# Substitutions in a nanobody against an Aquificota UPF0235 protein

The starting design was a 122-residue nanobody, modelled against the UPF0235 protein DRI91_05080 from an Aquificota bacterium. Every structure and effect described here was computed, and none has been confirmed by experiment.

Target sequence: MVSWYREGNRGTIIKVKVIPRSSKPGVQGVEGEYLKVRLKSPPVEGKANRELVEVLAKVLGVSKGQVEIIRGVKGRVKEVMLSGVRPEELEDLA

Starting nanobody: QVQLVESGGGLVQAGGSLRLSCAASGLTFDDYVMGWFRQAPGKEREFVAAITNLDKTRYADSVKGRFTISRDNSKNTQYLQMNSLKPEDTAVYYCAAKRGVLRLELFENGYWGQGTQVTVSS

Predicted complex (target, then binder):
Amino acid sequence: MVSWYREGNRGTIIKVKVIPRSSKPGVQGVEGEYLKVRLKSPPVEGKANRELVEVLAKVLGVSKGQVEIIRGVKGRVKEVMLSGVRPEELEDLA
Amino acid sequence: QVQLVESGGGLVQAGGSLRLSCAASGLTFDDYVMGWFRQAPGKEREFVAAITNLDKTRYADSVKGRFTISRDNSKNTQYLQMNSLKPEDTAVYYCAAKRGVLRLELFENGYWGQGTQVTVSS
């Protein structure tokens, strides 16, 4: 099984699936190879990407500067770099 | 302003049980990871247990199987059920709360209670 996260050169890369237009933004949980994240915004435009960074920073307890969308800027499936986060720190999310 | 208040500490004989409570004001537990730490005289404060807002738990190895953390968000309260207590469990127990699910054993920038004494006699 492919994990929803992998070690990257600057930290840990996570695979995220966005669930748009949600009344209750936040992390839904891990499903298969993705961390599912609810956002209020539609899945297009830079607004949704900014909301994703804010939600991830809040839920994970890291600064927004540590959260960077590195792939899938358009669309619901994204790869996100978590700078300074070790892979073992993510084991409690599942 | 945020305030965490522990209760339920006291003196108990080895093998006994205690249930600690931590009530919060000024925050709503829904977005917080809740935890318990303890500090024995002359020792560093150590992690005991944590529970996330998704009800995932983590325990220190020394308490696994004996302690159970739980939360009741409707009462804005978390609990630590401590069974099979040993003299080594004697410490001041602190309630803590933080945002963020990473590093569940670290609450450095979180909110802290003033502590409740637990004493386990032989």
């Amino acid at each position: 099984m492919v994990s929803w996260y992998r070690e990257g050169n600057r930290g840990t890369i996570i695979k995220v699936k966005v669930i748009p237009r949600s009344s209750k933004p936040g992390v839904q949980g891990v499903e298969g190879e993705y961390l599912k994240v609810r956002l209020k915004s539609p899945p297009v435009e830079g607004k949704a990407n900014r909301e994703l960074v804010e939600v991830l920073a809040k839920v994970l307890g890291v600064s927004k500067g540590q959260v960077e969308i590195i792939r899938g800027v358009k669309g619901r499936v994204k790869e996100v770099m978590l700078s300074g986060v070790r892979p073992e720190e993510l084991e409690d999310l599942a | 302003q945020v305030q965490l208040v522990e209760s339920g500490g006291g003196l108990v004989q080895a093998g006994g049980s205690l249930r600690l409570s931590c009530a919060a004001s000024g925050l709503t537990f829904d977005d917080y990871v809740m935890g318990w730490f303890r500090q024995a005289p002359g020792k560093e404060r150590e992690f005991v247990a944590a529970i996330t807002n998704l009800d995932k738990t983590r325990y220190a190895d020394s308490v696994k199987g004996r302690f159970t953390i739980s939360r009741d968000n409707s009462k804005n309260t978390q609990y630590l059920q401590m069974n099979s207590l040993k003299p080594e469990d004697t410490a001041v127990y602190y309630c803590a709360a933080k945002r963020g699910v990473l590093r569940l054993e670290l609450f450095e920038n979180g909110y802290w209670g003033q502590g409740t004494q637990v004493t386990v006699s032989s």

Residues are numbered sequentially along each chain, without an antibody numbering scheme. The nanobody set its CDR3 against two target helices, one carrying K58, V59 and L60, the other E89, D92 and L93. Binder V101 and L102 made backbone hydrogen bonds to target V59 and L60 and rested on nearby hydrophobic side chains. Binder R103 formed a salt bridge with target E89, and binder L104 lay against target D92. At the edges, CDR1's D31 paired with target K58, and CDR2's R58 with target D92.

Each round compared a variant with the incumbent, the best design up to that point. All substitutions were in the binder.

Round 1. Under K56R, R99L and V101H, predicted interaction with the target was disfavoured. In CDR2, K56 had rested on target A94. In CDR3, R99 had lain against target K58 despite their shared charge, and V101 against target L60 and L93. A polar histidine ring may suit that greasy patch poorly, but the variant had no reliable pose, and the three effects could not be separated.

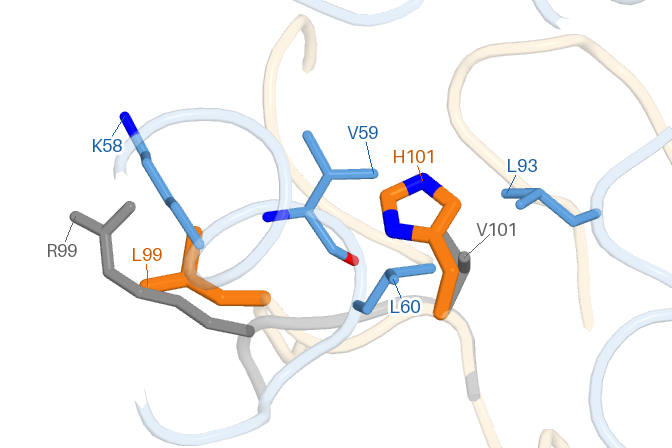
V101H and R99L beside target K58, V59, L60 and L93, with old side chains in gray, new ones in orange and target residues in blue. Only one of the repeated predictions is pictured each time, with dashes for its possible hydrogen bonds; some don't hold up in repeat predictions, and the text doesn't count them.

Round 2. Variant K56R, scored against the target, showed a loss in predicted affinity. Arginine keeps lysine's charge but ends in a broader, flatter group, which may fit less well beside target A94. With no dependable pose, that remained a guess, though this substitution was enough to do harm alone.

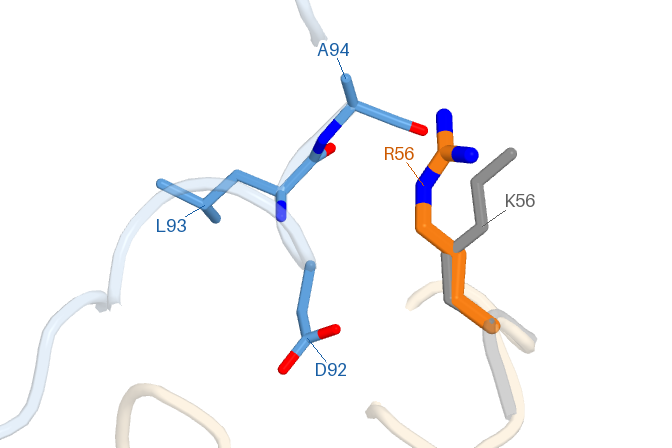
K56R laid onto the earlier design's pose, near target D92, L93 and A94.

Round 3. With N53F and D55G in CDR2, binding rose, per the model. Neither original residue had held a steady contact. F53 now settled against target V59, while G55 stayed out of contact. Covering a hydrophobic side chain with an aromatic ring is the likelier explanation, although glycine could also have helped the loop turn. Both substitutions were carried into the new incumbent.

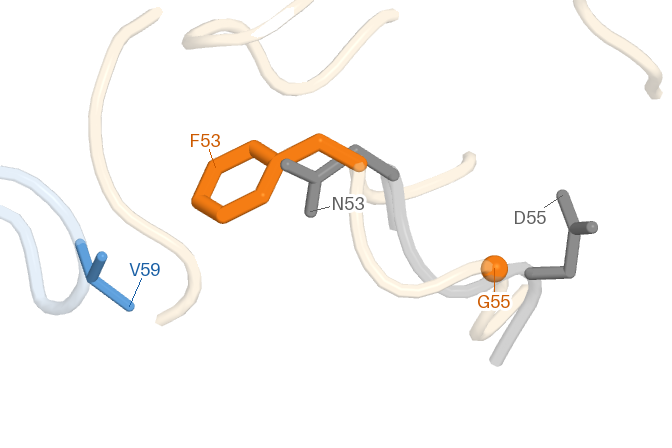
N53F and D55G, with target V59.

Round 4. Scoring F53D suggested much poorer binding. The phenylalanine had covered target V59, and the aspartate variant could not be placed with confidence. A short, charged side chain offers a valine little surface and is costly to strip of water, so the result supported a hydrophobic role for position 53.

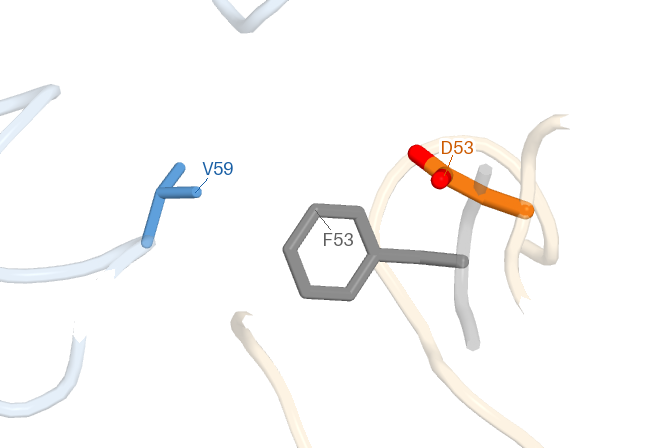
F53D beside target V59.

Round 5. With D31Q and L102R in place, predicted binding was about the same. Q31 gave up the salt bridge to target K58 and only grazed target P25. R102 kept leucine's contact with target L60, lost the one with V85 and added a salt bridge to E89. Elsewhere, binder L54 reached target G29 and L93 and binder R99 met target K58, while binder V101 left target L60. Gains and losses appeared to cancel, and the incumbent stayed.

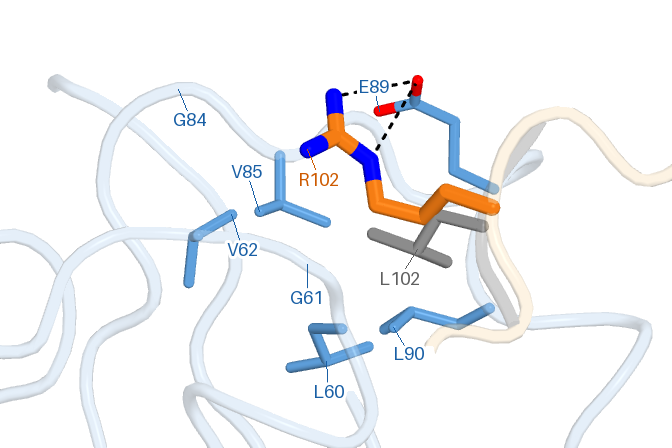
L102R among target L60, V85, E89 and their neighbours.

Round 6. Under R103N, modelled interaction was strongly disfavoured. This CDR3 arginine had supplied the incumbent's salt bridge to target E89. Asparagine is neutral and much shorter, and no trustworthy pose emerged with it. The result suggested that this glutamate needed a positive partner within reach.

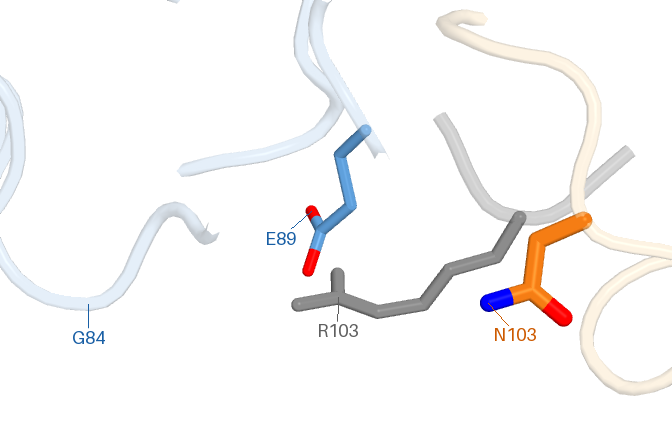
R103N near target G84 and E89.

Round 7. The variant carrying D30Y and G100T showed a loss in computed affinity. D30, in CDR1, had no lasting contact, while G100, in CDR3, skimmed the target from K58 to G61. Both replacements added bulk, but the complex was too uncertain to show what either side chain did or which was responsible.

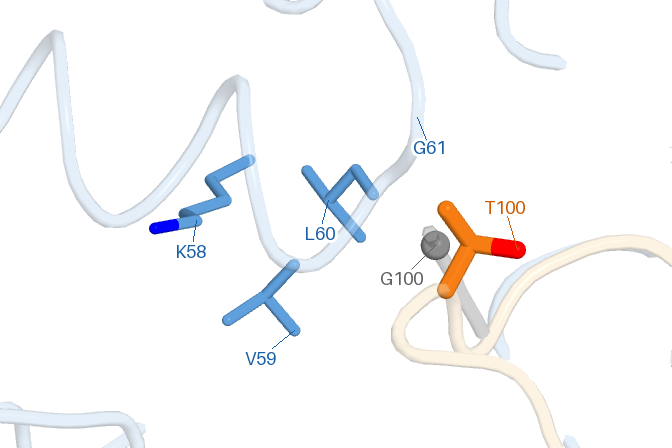
G100T beside target K58, V59, L60 and G61.

Round 8. When D31N, L54I and R103H were tried together, predicted binding dropped sharply and the pose became unreliable. The substitutions removed the charges that had paired with target K58 and E89, histidine being mostly neutral, and reshaped the CDR2 leucine lying on target V27. Losing R103 could have been enough, judging by round 6, but the other two may have contributed.

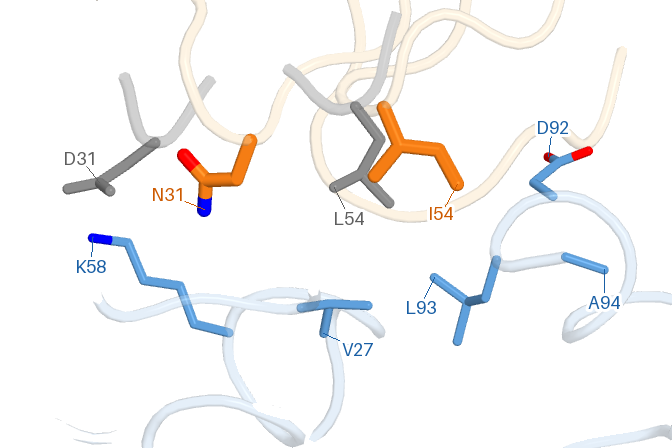
L54I and D31N, with target V27, K58, D92, L93 and A94.

Round 9. Scoring L54Y with V101S suggested far weaker binding. L54 had leaned on target V27, and V101 had nestled among target V59, L60 and L93. Serine can make the same backbone hydrogen bond as valine but offers little hydrophobic surface, while tyrosine needs more room than leucine. Either could have mattered, and there was no credible pose to decide between them.

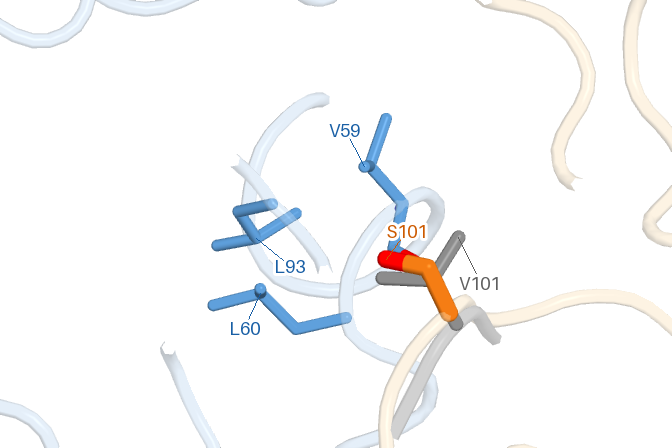
V101S beside target V59, L60 and L93.

Round 10. With D30Y and L102R in place, the nanobody was expected to bind worse. D30 had been free of steady contacts, and L102 had lain on target L60, V85 and E89. R102 had bridged to that glutamate in round 5, but here, with a different partner substitution, its position was unresolved. The contacts did not explain the difference.

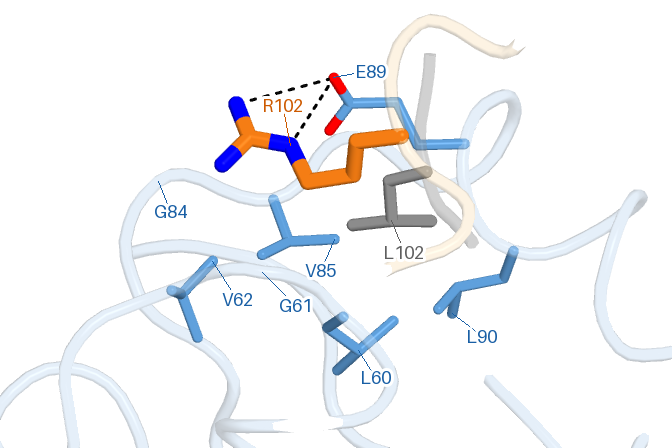
L102R with target L60, V85, E89 and surrounding residues.

Round 11. Under L54M and L102M, predicted interaction was disfavoured. The two leucines had covered target V27 and the patch around target L60 and V85, respectively. Methionine is also hydrophobic, but it is unbranched and more flexible, so it may have fitted one or both sites less snugly. The model offered no firm pose to check this against.

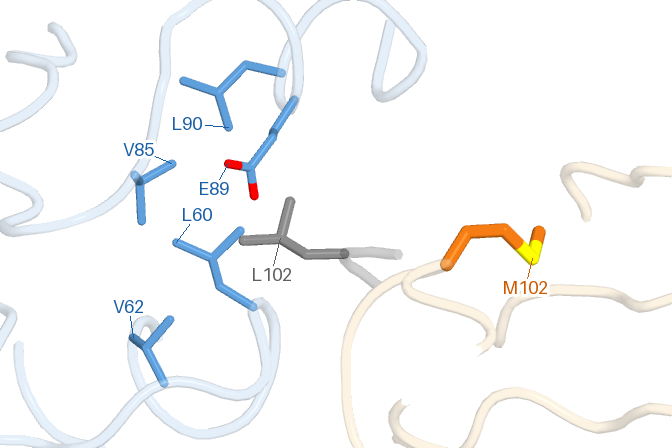
L102M laid onto the earlier design's pose, with target L60, V62, V85, E89 and L90.

Round 12. Variant G100I gave a loss in modelled affinity and no settled pose. Glycine had sat close to the end of the target helix, lightly touching K58 through G61. Backbone carbonyls tend to be exposed where a helix ends, and isoleucine might have crowded them without offering a hydrogen bond in return.

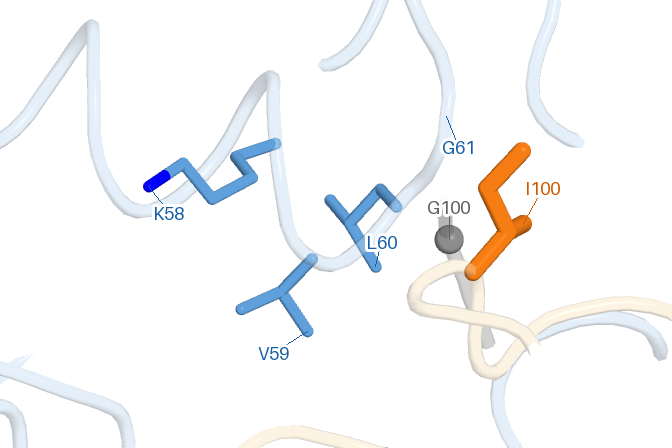
G100I next to target K58, V59, L60 and G61.

Round 13. With D31N and L54F, binding fell steeply, per the model. Asparagine removed the charge that had paired with target K58, and phenylalanine put a rigid ring where leucine had met target V27. The new contacts could not be determined. Since round 5 had given up the same salt bridge without an overall cost, the ring was a reasonable suspect, though it was not tested alone.

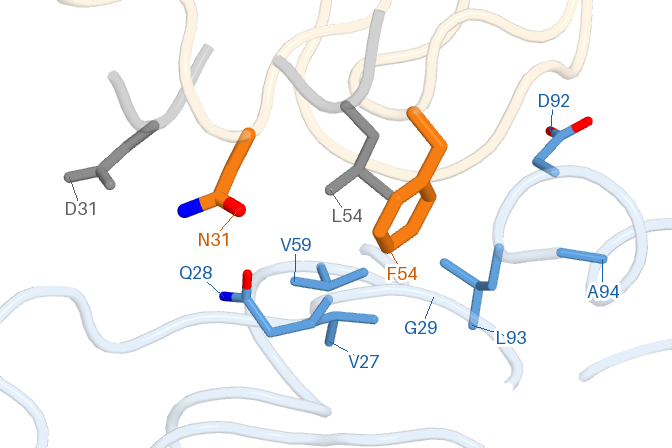
L54F and D31N, with target V27, Q28, G29, V59 and L93 among the residues drawn.

Round 14. Scoring F53M, R58N and V101K pointed to much poorer binding. The variant lost the aromatic ring on target V59 and the CDR2 arginine paired with target D92, and it put a charge where V101 had met target V59, L60 and L93. Each was a plausible liability, but no convincing pose came back and none could be singled out.

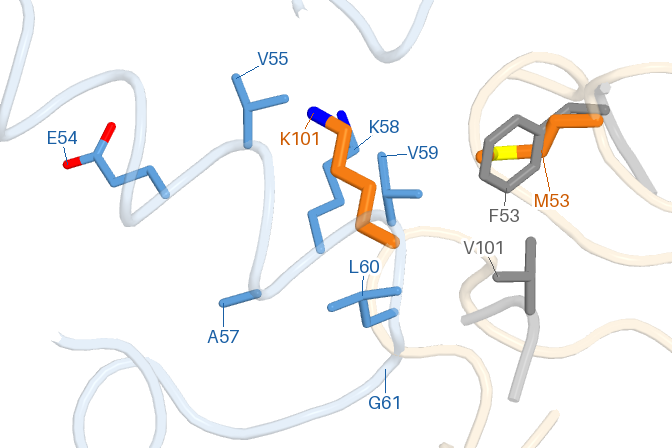
V101K and F53M laid onto the earlier design's pose, near target K58, V59, L60 and G61.

Round 15. With D31Q, G100T and L102R in place, the nanobody was predicted to bind far better. Where glycine had only brushed the target, T100 hydrogen-bonded to the backbone of V59 and G61. Q31 left target K58, hydrogen-bonded to the backbone of target P25 and touched G26. R102 lay along target L60 and took over the E89 salt bridge from binder R103. Binder F53 extended to target V27 as binder L54 moved from there to target G29 and L93, and binder V101 slipped off target L60.

This variant differed from round 5 only by G100T, so threonine made the difference in that setting, probably through a hydroxyl that isoleucine lacked. It had not produced a gain alongside D30Y in round 7, so its benefit seemed to depend on the other substitutions. All three were carried into the new incumbent.

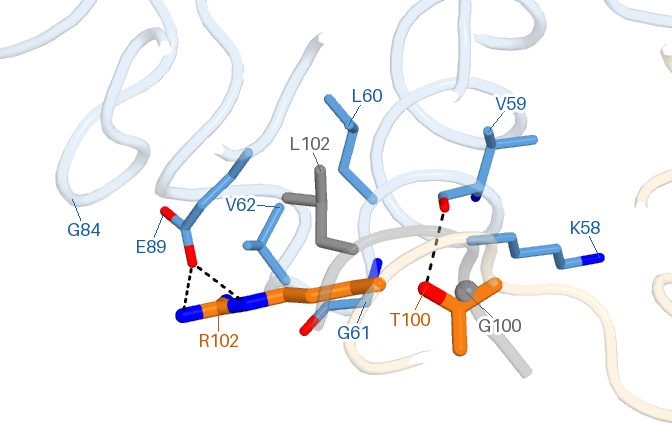
L102R and G100T, with target V59, L60, G61, E89 and nearby residues.

Round 16. Under D30Y alone, predicted interaction was favoured, and the variant became the incumbent. Aspartate had made no steady contact, whereas tyrosine lay against target K24 and P25 and hydrogen-bonded to the P25 backbone. Aromatic rings pack well on proline and on the carbon chain of lysine. The same substitution had been part of losing variants in rounds 7 and 10, so perhaps it needed the rearranged interface, with Q31 already holding this target loop.

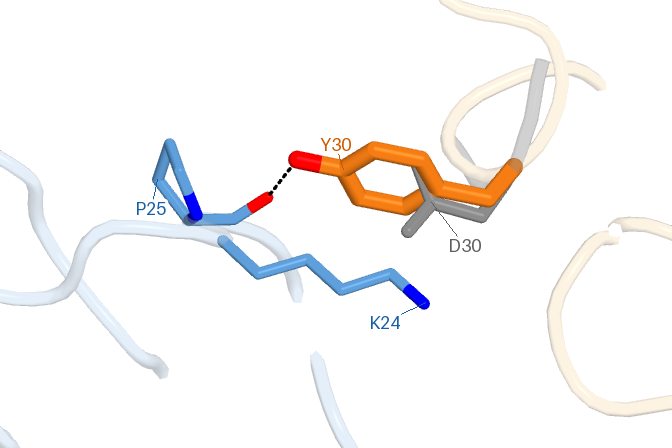
D30Y beside target K24 and P25.

Round 17. The variant with Y30R, F53I and K56S showed a large loss in predicted affinity. It removed the ring on target K24 and P25, the ring on target V27 and V59, and the lysine that by now hydrogen-bonded to the backbone of target A94. R30 might also have been repelled by target K24. The pose was uncertain, and the loss could not be divided among the three.

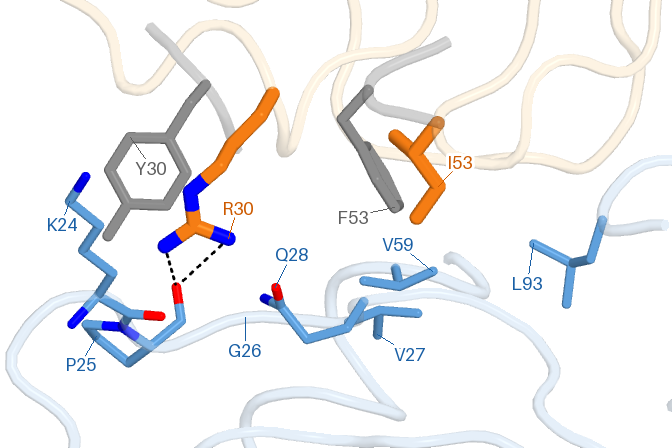
Y30R and F53I, with target K24, P25, V27, V59 and their neighbours.

Round 18. When R99S and V101A were tried, modelled binding dropped sharply. S99 still touched target K58, now without a like charge. A101 kept the backbone hydrogen bond to target V59 but lost valine's packing on V59 and L93. The hydrogen bonds from binder T100 and K56 also disappeared, although binder L54 regained target V27 and binder R102 bonded to the target L60 backbone. Valine may have been bracing the loop, but R99S could share the blame.

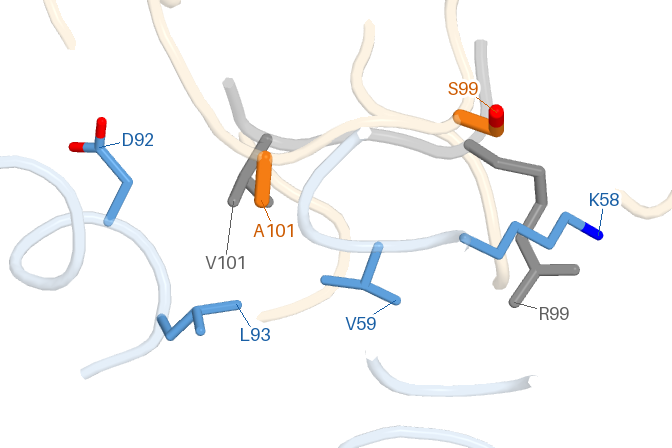
V101A and R99S near target K58, V59, D92 and L93.

Round 19. Scoring K56Y, T100Y and R102K suggested much weaker binding, with no pose firm enough to interpret. K56 had bonded to the backbone of target A94, T100 to that of target V59 and G61, and R102 had bridged to target E89. Lysine preserved the charge at 102, but a large tyrosine seemed unlikely to reproduce threonine's close fit at 100. The individual effects remained unknown.

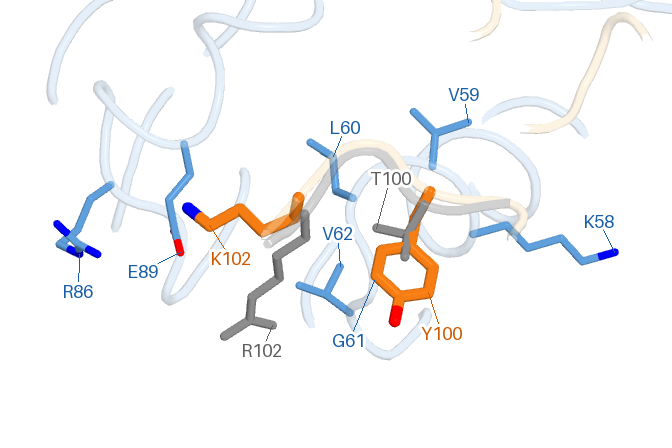
R102K and T100Y laid onto the earlier design's pose, with target V59, L60, G61, E89 and adjacent residues.

The best design overall was the round 16 incumbent, carrying D30Y, D31Q, N53F, D55G, G100T and L102R. Its interface was modelled with confidence, and it was predicted to bind far better than the starting design.

Final nanobody: QVQLVESGGGLVQAGGSLRLSCAASGLTFYQYVMGWFRQAPGKEREFVAAITFLGKTRYADSVKGRFTISRDNSKNTQYLQMNSLKPEDTAVYYCAAKRTVRRLELFENGYWGQGTQVTVSS

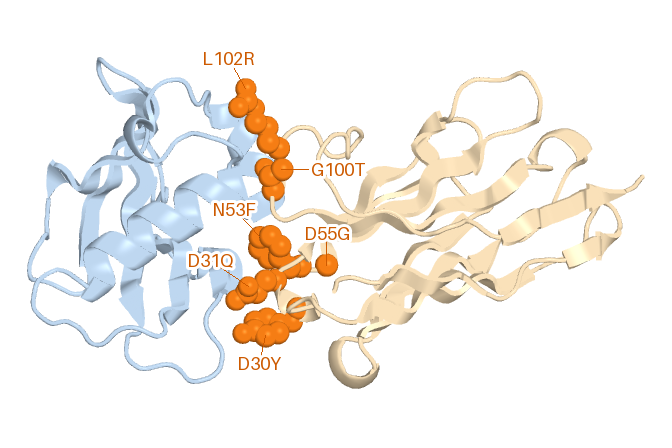
The whole final complex, with the target in pale blue, the binder in pale orange and side chains that differ from the start as orange spheres.

For this target, the predictions favoured a hydrophobic centre surrounded by hydrogen bonds to exposed backbone. Binder F53 covered target V27 and V59, binder L54 lay on target Q28, G29 and L93, and binder V101 packed on target V59 and L93 while pairing with the V59 backbone. Beside them, a small hydroxyl-bearing residue at binder position 100 suited the helix end at target V59 and G61, provided Q31 and R102 were present. With those in place, tyrosine at binder position 30 joined Q31 on the target's P25 loop.

The target's acidic helix favoured arginines, with binder R58 facing D92 and binder R102, or earlier R103, facing E89. Lysine was preferred to arginine at binder position 56.

The clearest things to avoid, each predicted to hurt on its own, were aspartate at binder position 53, isoleucine at 100, arginine at 56, and asparagine at 103 while that position supplied the only partner for target E89. Every variant that replaced binder L54 or V101 also fared worse, though always in company with other substitutions, so the predictions favoured keeping both.